# An antibody Fv against a DUF6566 protein, variant by variant

Our target is a DUF6566 domain-containing protein from Burkholderiaceae, and the sequence we use may be just one domain of it. The site combines an N-terminal strand and its adjoining loop with a neighboring helical face, where charged and hydrophobic side chains sit together.

Here is the target: MKTIRYRGYDIQPDCPYFDDIRRWGVRCLIRRSGHDGPQPEPATSQEFFGTEQEAIAAGIECARAMIDGHLDRGTGALVNLERF

And here is the starting Fv: VH: QVQLQQSDAELVKPGASVKISCKASGYIFIVLYMHWAKQKPEQGLEWIGYISPFTGRTKYNEKFKGKATLTADKSSSTAYMQLNSLTSEDSAVYFCKREDGDHWGQGTTLTVSS VL: DIQMTQSPASLSVSVGETVTITCRASENIDNDLAWYQQKQGKSPQLLVYAANKLFDGVPSRFSGSGSGTQYSLKINSLQSEDFGSYYCQHEYDYPYTFGGGTRLEIK

Backbone model:
Amino acid sequence: MKTIRYRGYDIQPDCPYFDDIRRWGVRCLIRRSGHDGPQPEPATSQEFFGTEQEAIAAGIECARAMIDGHLDRGTGALVNLERF
Amino acid sequence: QVQLQQSDAELVKPGASVKISCKASGYIFIVLYMHWAKQKPEQGLEWIGYISPFTGRTKYNEKFKGKATLTADKSSSTAYMQLNSLTSEDSAVYFCKREDGDHWGQGTTLTVSS
Amino acid sequence: DIQMTQSPASLSVSVGETVTITCRASENIDNDLAWYQQKQGKSPQLLVYAANKLFDGVPSRFSGSGSGTQYSLKINSLQSEDFGSYYCQHEYDYPYTFGGGTRLEIK
Repeated sequence: MKTIRYRGYDIQPDCPYFDDIRRWGVRCLIRRSGHDGPQPEPATSQEFFGTEQEAIAAGIECARAMIDGHLDRGTGALVNLERF
Repeated sequence: QVQLQQSDAELVKPGASVKISCKASGYIFIVLYMHWAKQKPEQGLEWIGYISPFTGRTKYNEKFKGKATLTADKSSSTAYMQLNSLTSEDSAVYFCKREDGDHWGQGTTLTVSS
Repeated sequence: DIQMTQSPASLSVSVGETVTITCRASENIDNDLAWYQQKQGKSPQLLVYAANKLFDGVPSRFSGSGSGTQYSLKINSLQSEDFGSYYCQHEYDYPYTFGGGTRLEIK
């Protein structure tokens, strides 16, 4: 899935499909743009969607919210990406 | 393959409103924010704001709050910008663009004539 | 708001010359900067994103550089199709302001 750039971060959708419920879960991986850092930070939600495109859109919104919280309030796990 | 097709040029009177459309095709409409920009003749570009087609959430440049209203219709893959209380200062070319700037609409010329 | 100061405002040059256009941000933008080319009567076209990453299909004579508050677009060995207007835009924080533009004209 194509990486999306948002406010200096790269967001890579990584939504799993669950065969037993026939639904897509919500997950994206966040990396600092231009960094060779080894470990992305996940953005997840407990929602499930019937289509992949909805799950991807929801995952990107979760990632954007994490990025906004980090940049605007200085909180959350994305501080781990800044220490390299 | 990706296309952003904007509505035709508008000629309107001061005080009127206009609604400019931007129809998207060739990609998943709800995944990317749609941004809008203004360009007056022989002047630079101004960022107006964006809309999330997925949630309907918007962000505006403070300069355009109250002037512009952004909406999106998932079912038609179309983003809209309404401009209110038009004056000659609103005469410009208006562009929609995808979030990363890789695709722009062709522009919609708005002329506000007294 | 983050102000983007772009220079020069205009430039007359000949085909084959090398040109550098600069943008200065009023505060750090962490390489979150794009460069656009706009031909008369057309939409802007993306050249460079993330300060120094060349967009697909853009000729290698274009390059971006800089960090912090200082950024440049360089055009090596100008071609006739390179004349037009150039704009920088930061994408670091809202509003996503543009530079004032550079008009590149044939001498």

Everything I describe, structures and effects on binding alike, comes from computation rather than experiment. Antibody residues carry the label VH or VL, and each chain is numbered sequentially, without an antibody numbering scheme. We compare each variant with the working design, meaning the best one so far.

## 1. VL D93N

Once VL D93N is in the sequence, predicted affinity is about the same. This CDR-L3 aspartate forms a salt bridge with target R7, but also sits near the like charge of target D72. Asparagine removes that repulsion and hydrogen bonds to R7 instead. The loss and the relief may cancel, and we keep the aspartate.

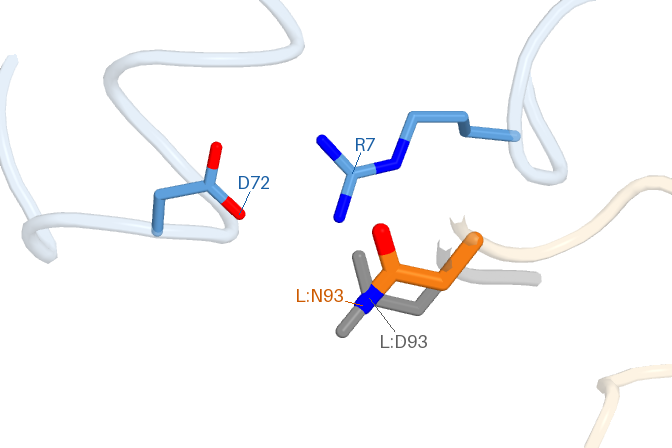
VL D93N near target R7 and D72, with the old side chain in gray, the new one in orange and target residues in blue. The close-ups each come from a single predicted structure, whose polar contacts are dashed; the discussion ignores those that don't recur across predictions.

## 2. VL Y49D

Here VL Y49D keeps predicted binding steady. The framework tyrosine lies against target R5. You might expect an acid to pair with that arginine, but the short aspartate only grazes it. Elsewhere, VH V31 picks up target M1 and A57, which may compensate. The working design stays as it is.

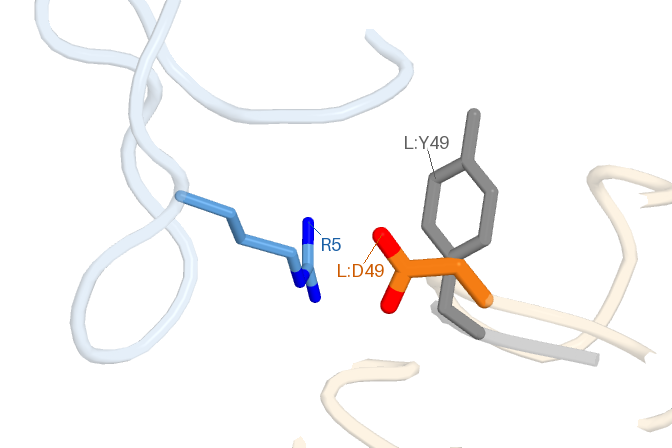
VL Y49D beside target R5.

## 3. VH L32Y

Against the target, the VH L32Y form is predicted to perform better than the working design. Leucine at this CDR-H1 position touches target I4. Tyrosine keeps that contact and reaches M1 too, while neighboring VH V31 settles against target A57. The larger ring probably covers this hydrophobic patch more fully. We carry L32Y forward.

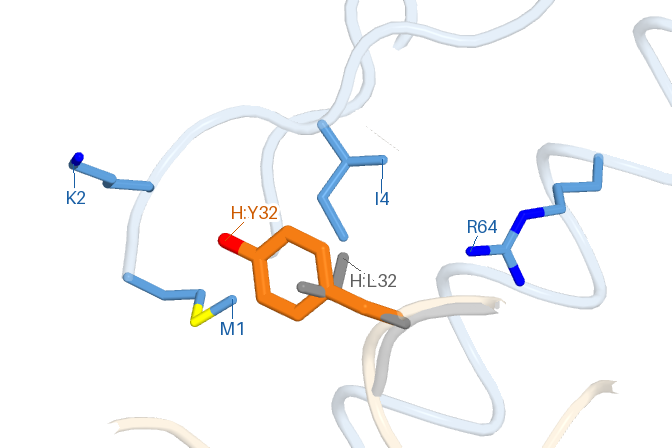
VH L32Y with target M1, K2, I4 and R64.

## 4. VH Y32V/S52D/E99I

With VH Y32V/S52D/E99I in the sequence, expected affinity is far lower. The model cannot place this Fv reliably, so we can only reason from the old contacts. Valine shrinks the side chain covering target M1 and I4. Aspartate puts a negative charge where serine hydrogen bonded to target E61, and isoleucine cannot make the salt bridge to target R64. Any of these could hurt, and we keep none.

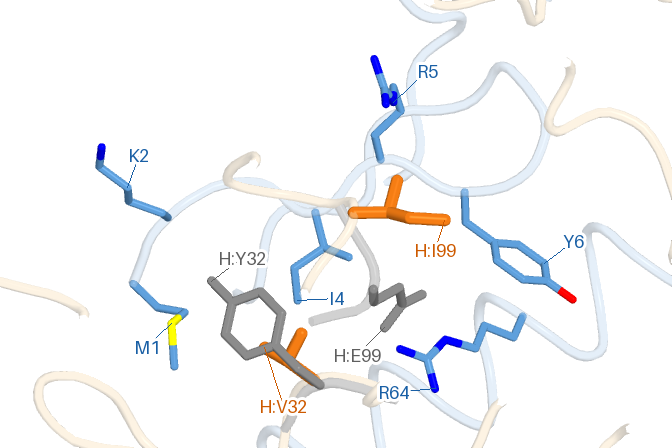
VH Y32V and E99I with target M1, K2, I4, R5, Y6 and R64.

## 5. VL E91D

VL E91D leaves modelled binding essentially where it was. In the starting design, this CDR-L3 glutamate paired with target R5, but in the working design it only brushes target R7. The shorter aspartate does likewise. There seems to be little at stake, and the glutamate stays.

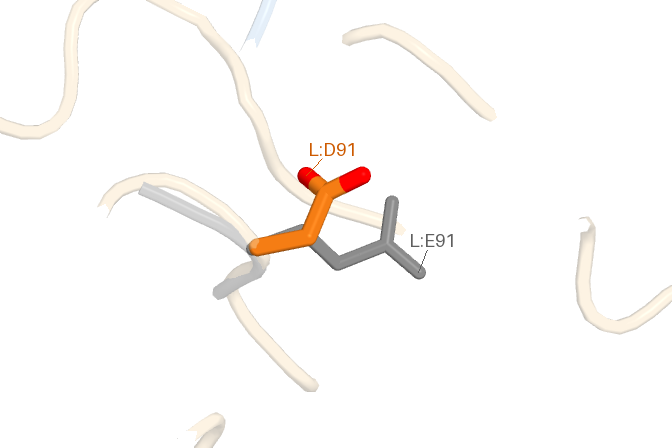
VL E91D, with no target residue close enough to be drawn.

## 6. VH S52G and VL Y49N/Y94E

The form combining VH S52G with VL Y49N/Y94E is predicted to perform on a par with the working design. Glycine gives up the hydrogen bond to target E61, asparagine hardly reaches target R5, and glutamate loses the tyrosine's hydrogen bond to target Y6. The backbone of VH D100 also lets go of R5. These losses do not explain a level result, though they suggest some slack in the interface. We adopt none of the mutations.

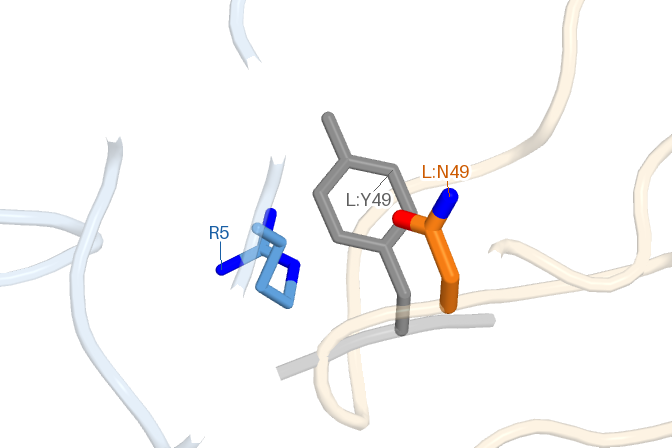
VL Y49N next to target R5.

## 7. VH D100P

Once VH D100P is in place, predicted affinity is lower. This CDR-H3 aspartate hydrogen bonds with target R5, in interactions that involve both residues' backbones. Proline has no backbone NH and no polar side chain, and it makes only glancing contact, which plausibly explains the drop. VH V31 also loses target A57 and R64. VL D32 gains a salt bridge to R5, apparently too little to compensate, so we discard the variant.

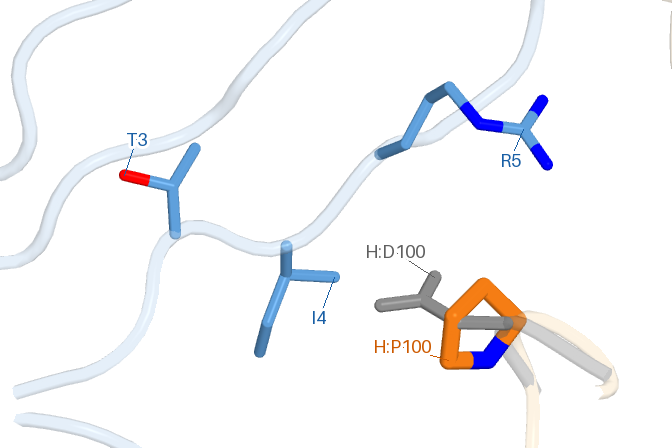
VH D100P alongside target T3, I4 and R5.

## 8. VH I28H/Y32L/D100M

Here VH I28H/Y32L/D100M sharply lowers predicted binding, and no trustworthy arrangement of the complex emerges. Histidine replaces an isoleucine that rested on target Q53, leucine undoes our earlier gain at M1, and methionine removes the polar side chain beside target R5. The starting design could be placed with that leucine, so the reversion alone is unlikely to explain this. We cannot divide the blame further, and we keep the working design.

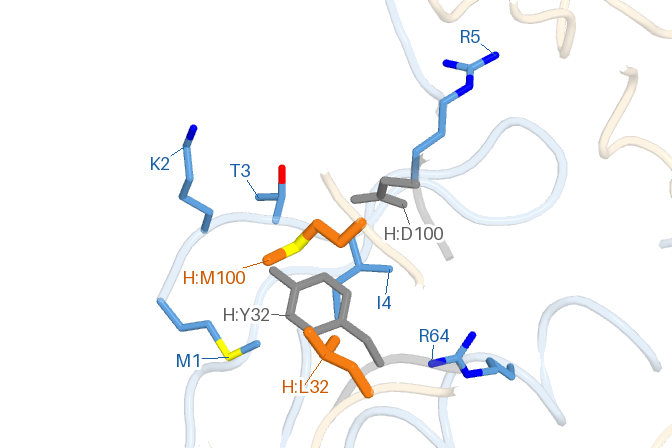
VH D100M and Y32L with target M1, K2, T3, I4, R5 and R64.

## 9. VL Y49E

The VL Y49E form is predicted to perform worse than the working design. Glutamate only skims target R5, where tyrosine lay against it. VL D32 gains a salt bridge to R5, but VH D100 loses its backbone hydrogen bond there, and VH V31 loses target A57 and R64. Aspartate was tolerated here, albeit before VH L32Y, so I suspect these wider shifts more than the charge itself. The tyrosine stays.

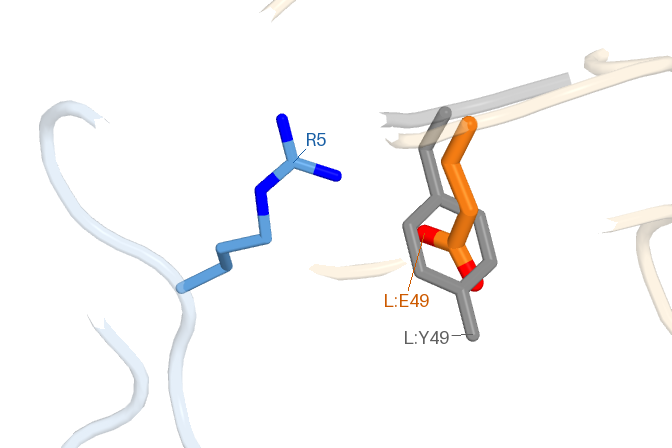
VL Y49E beside target R5.

## 10. VH E99W

With VH E99W in the sequence, computed affinity is far lower. The CDR-H3 glutamate forms a salt bridge with target R64, whereas the bulky, neutral tryptophan finds no lasting partner. Backbone hydrogen bonds from VH V31 to R64 and from VH D100 to target R5 disappear too, although D100 gains contact with target I4. The salt bridge may be holding its surroundings in register. We keep the glutamate.

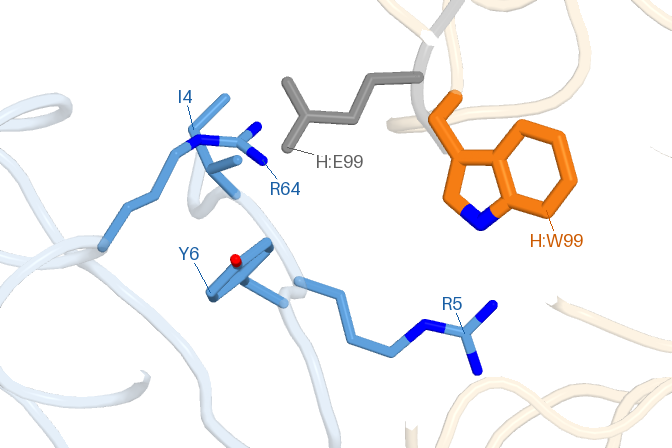
VH E99W among target I4, R5, Y6 and R64.

## 11. VH E99T

VH E99T lowers predicted binding by a wide margin. Threonine makes only faint contact with target I4, R5 and R64, and VH V31 again loses its hydrogen bond to R64. A new salt bridge from VH D100 to R5, and contact between VL D32 and target G8, do not rescue it. Since a small replacement suffers as a large one does, the missing acid is the likely cause. VH E99 stays.

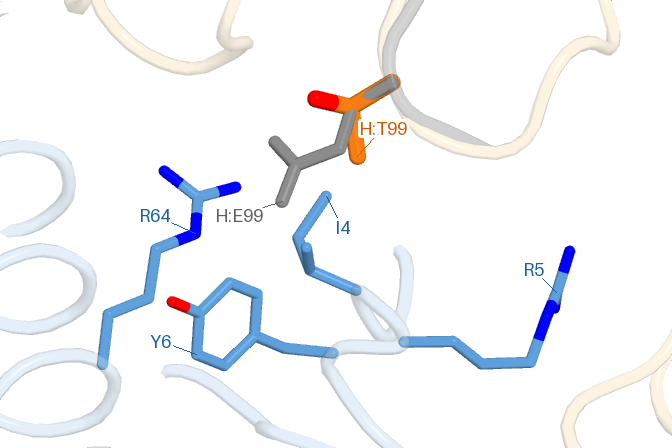
VH E99T among target I4, R5, Y6 and R64.

## 12. VH D100N

Against the target, the VH D100N form is expected to outperform the working design. Asparagine retains a hydrogen bond to the backbone of target R5 and now nestles against both I4 and R5, although VH V31 loses target A57. A neutral amide is probably easier to bury along this strand than a carboxylate, and unlike proline it can still donate hydrogen bonds. We carry D100N forward.

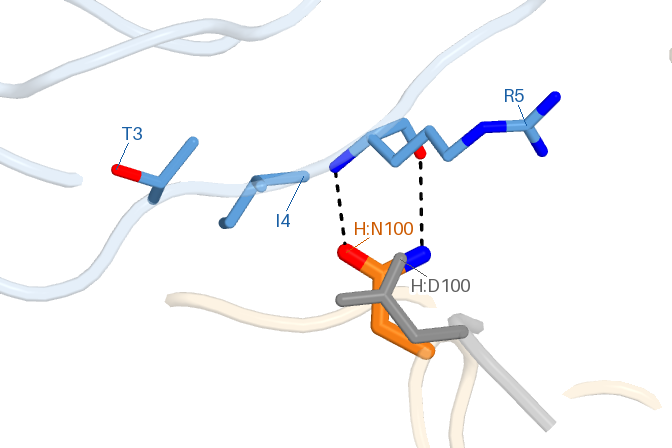
VH D100N alongside target T3, I4 and R5.

## 13. VL D93G

Once VL D93G is in the sequence, expected affinity is little changed. Glycine gives up the salt bridge to target R7 and escapes the repulsion from target D72. As with asparagine, those effects seem to offset each other, so this salt bridge may be worth little overall. We leave the aspartate in place.

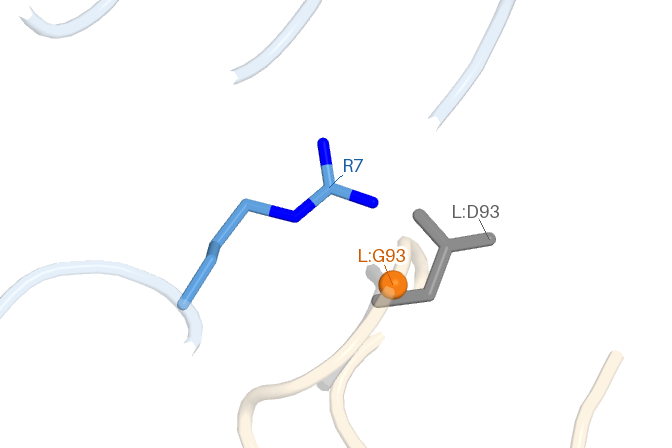
VL D93G near target R7.

## 14. VH F54H and VL Y49K/A50L

Together, VH F54H and VL Y49K/A50L keep predicted binding steady. The CDR-H2 phenylalanine contacts target F49, E54, A57 and A58, while histidine touches E61 instead. On VL, lysine is as marginal at target R5 as the tyrosine has become, but leucine reaches R5 and S33, improving on alanine's slight touch.

Elsewhere, VH I30 loses target Q53 and E54, and VH Y33 loses its hydrogen bond to E61 but meets target Y6. VH V31 gains target I60, and VH R57 pairs with target D68. It looks like an even trade, and we do not adopt it.

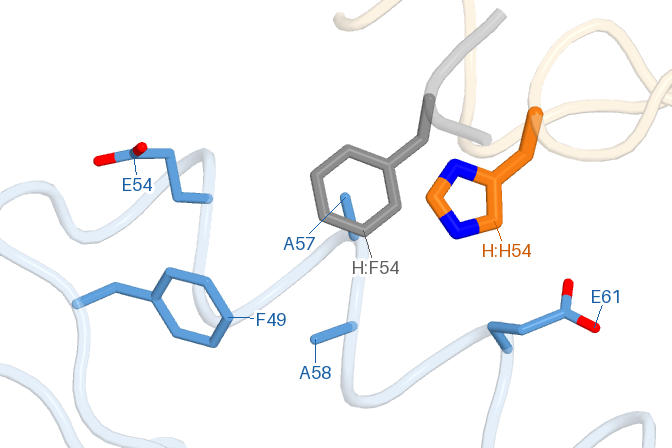
VH F54H with target F49, E54, A57, A58 and E61.

## 15. VH V31Y

The VH V31Y form is predicted to perform better than the working design. Valine at this CDR-H1 position rests only on target I56. Tyrosine spreads across M1, Q53, I56, A57 and I60, and its backbone hydrogen bonds to R64. VH I30 loses target Q53 and E54, and VH F54 loses E54, but covering this largely hydrophobic surface apparently outweighs that. We carry V31Y forward.

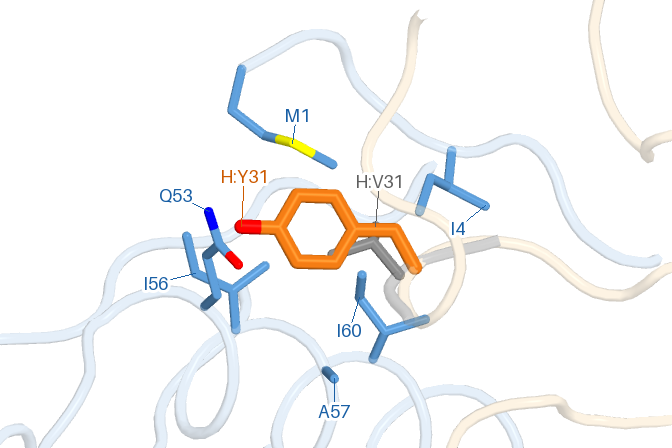
VH V31Y with target M1, I4, Q53, I56, A57 and I60.

## 16. VH R57K

With VH R57K in the sequence, predicted affinity is about the same. The CDR-H2 arginine has no consistent partner, while lysine forms a salt bridge with target E61. Why no gain? Perhaps the pairing only just repays the cost of removing water from the charges. The working design is unchanged.

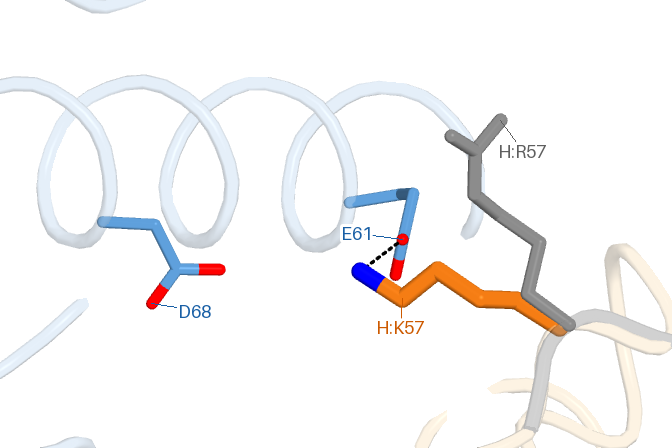
VH R57K near target E61 and D68.

## 17. VH R57K and VL D30F/Y92S

Here VH R57K with VL D30F/Y92S raises predicted binding. This time the lysine pairs with target D68. In CDR-L1, phenylalanine gives up the aspartate's salt bridge to target R32 and lies against R83 and F84 at the target's C-terminus. In CDR-L3, serine keeps the backbone hydrogen bond to target R7 and adds hydrogen bonds to R83, which also gains a salt bridge from VL D32.

The smaller serine may make room for the target's tail while the aromatic ring holds it. R57K alone made little difference, which points toward the VL pair, but the lysine has changed partners, so we cannot credit any one mutation. We keep all three.

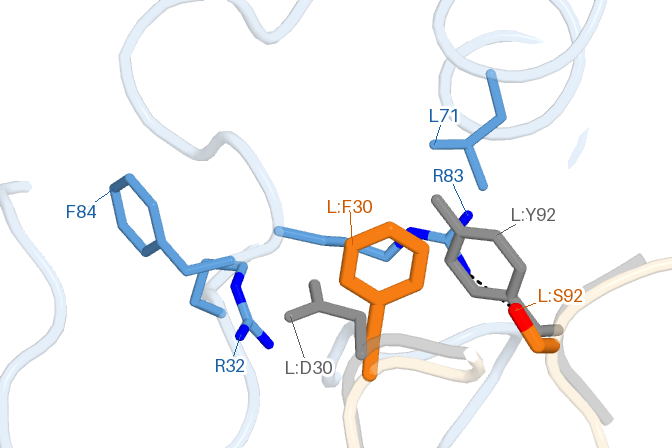
VL Y92S and D30F with target R32, L71, R83 and F84.

## What this target wants from a binder

That brings us to the best design overall, which carries VH V31Y/L32Y/R57K/D100N and VL D30F/Y92S. It is predicted to bind far better than the starting Fv, and its interface is modelled with confidence.

Here is its sequence: VH: QVQLQQSDAELVKPGASVKISCKASGYIFIYYYMHWAKQKPEQGLEWIGYISPFTGKTKYNEKFKGKATLTADKSSSTAYMQLNSLTSEDSAVYFCKRENGDHWGQGTTLTVSS VL: DIQMTQSPASLSVSVGETVTITCRASENIFNDLAWYQQKQGKSPQLLVYAANKLFDGVPSRFSGSGSGTQYSLKINSLQSEDFGSYYCQHESDYPYTFGGGTRLEIK

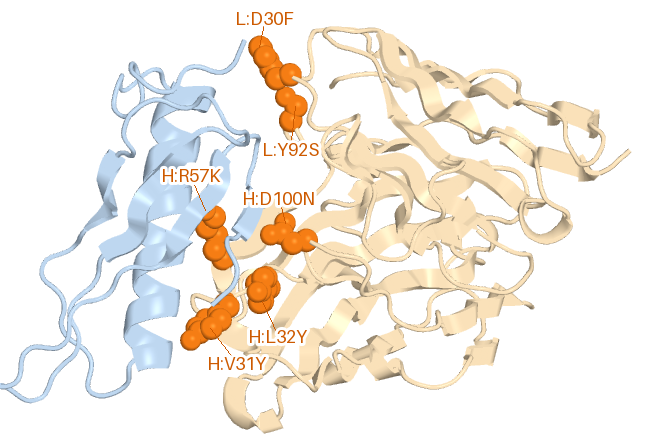
The whole final complex, with the target in pale blue, the binder in pale orange and side chains that differ from the start as orange spheres.

So what should you take away? The predictions favor tyrosines at VH 31 and 32, covering the patch formed by target M1, I4, I56, A57 and I60. They favor glutamate at VH 99, facing target R64, and a neutral amide at VH 100 that can hydrogen bond to the backbone of target R5. As a package, they also favor an aromatic at VL 30 and a small polar residue at VL 92, engaging the target's C-terminal tail, with lysine at VH 57 near target D68.

VL 91 and 93 look more forgiving, and a salt bridge gained or lost need not shift predicted affinity. The predictions argue against removing the acid at VH 99, placing proline at VH 100, or putting glutamate at VL 49. Above all, they favor preserving the pairing with target R64 and building close-fitting aromatic and hydrogen-bonding contacts around it.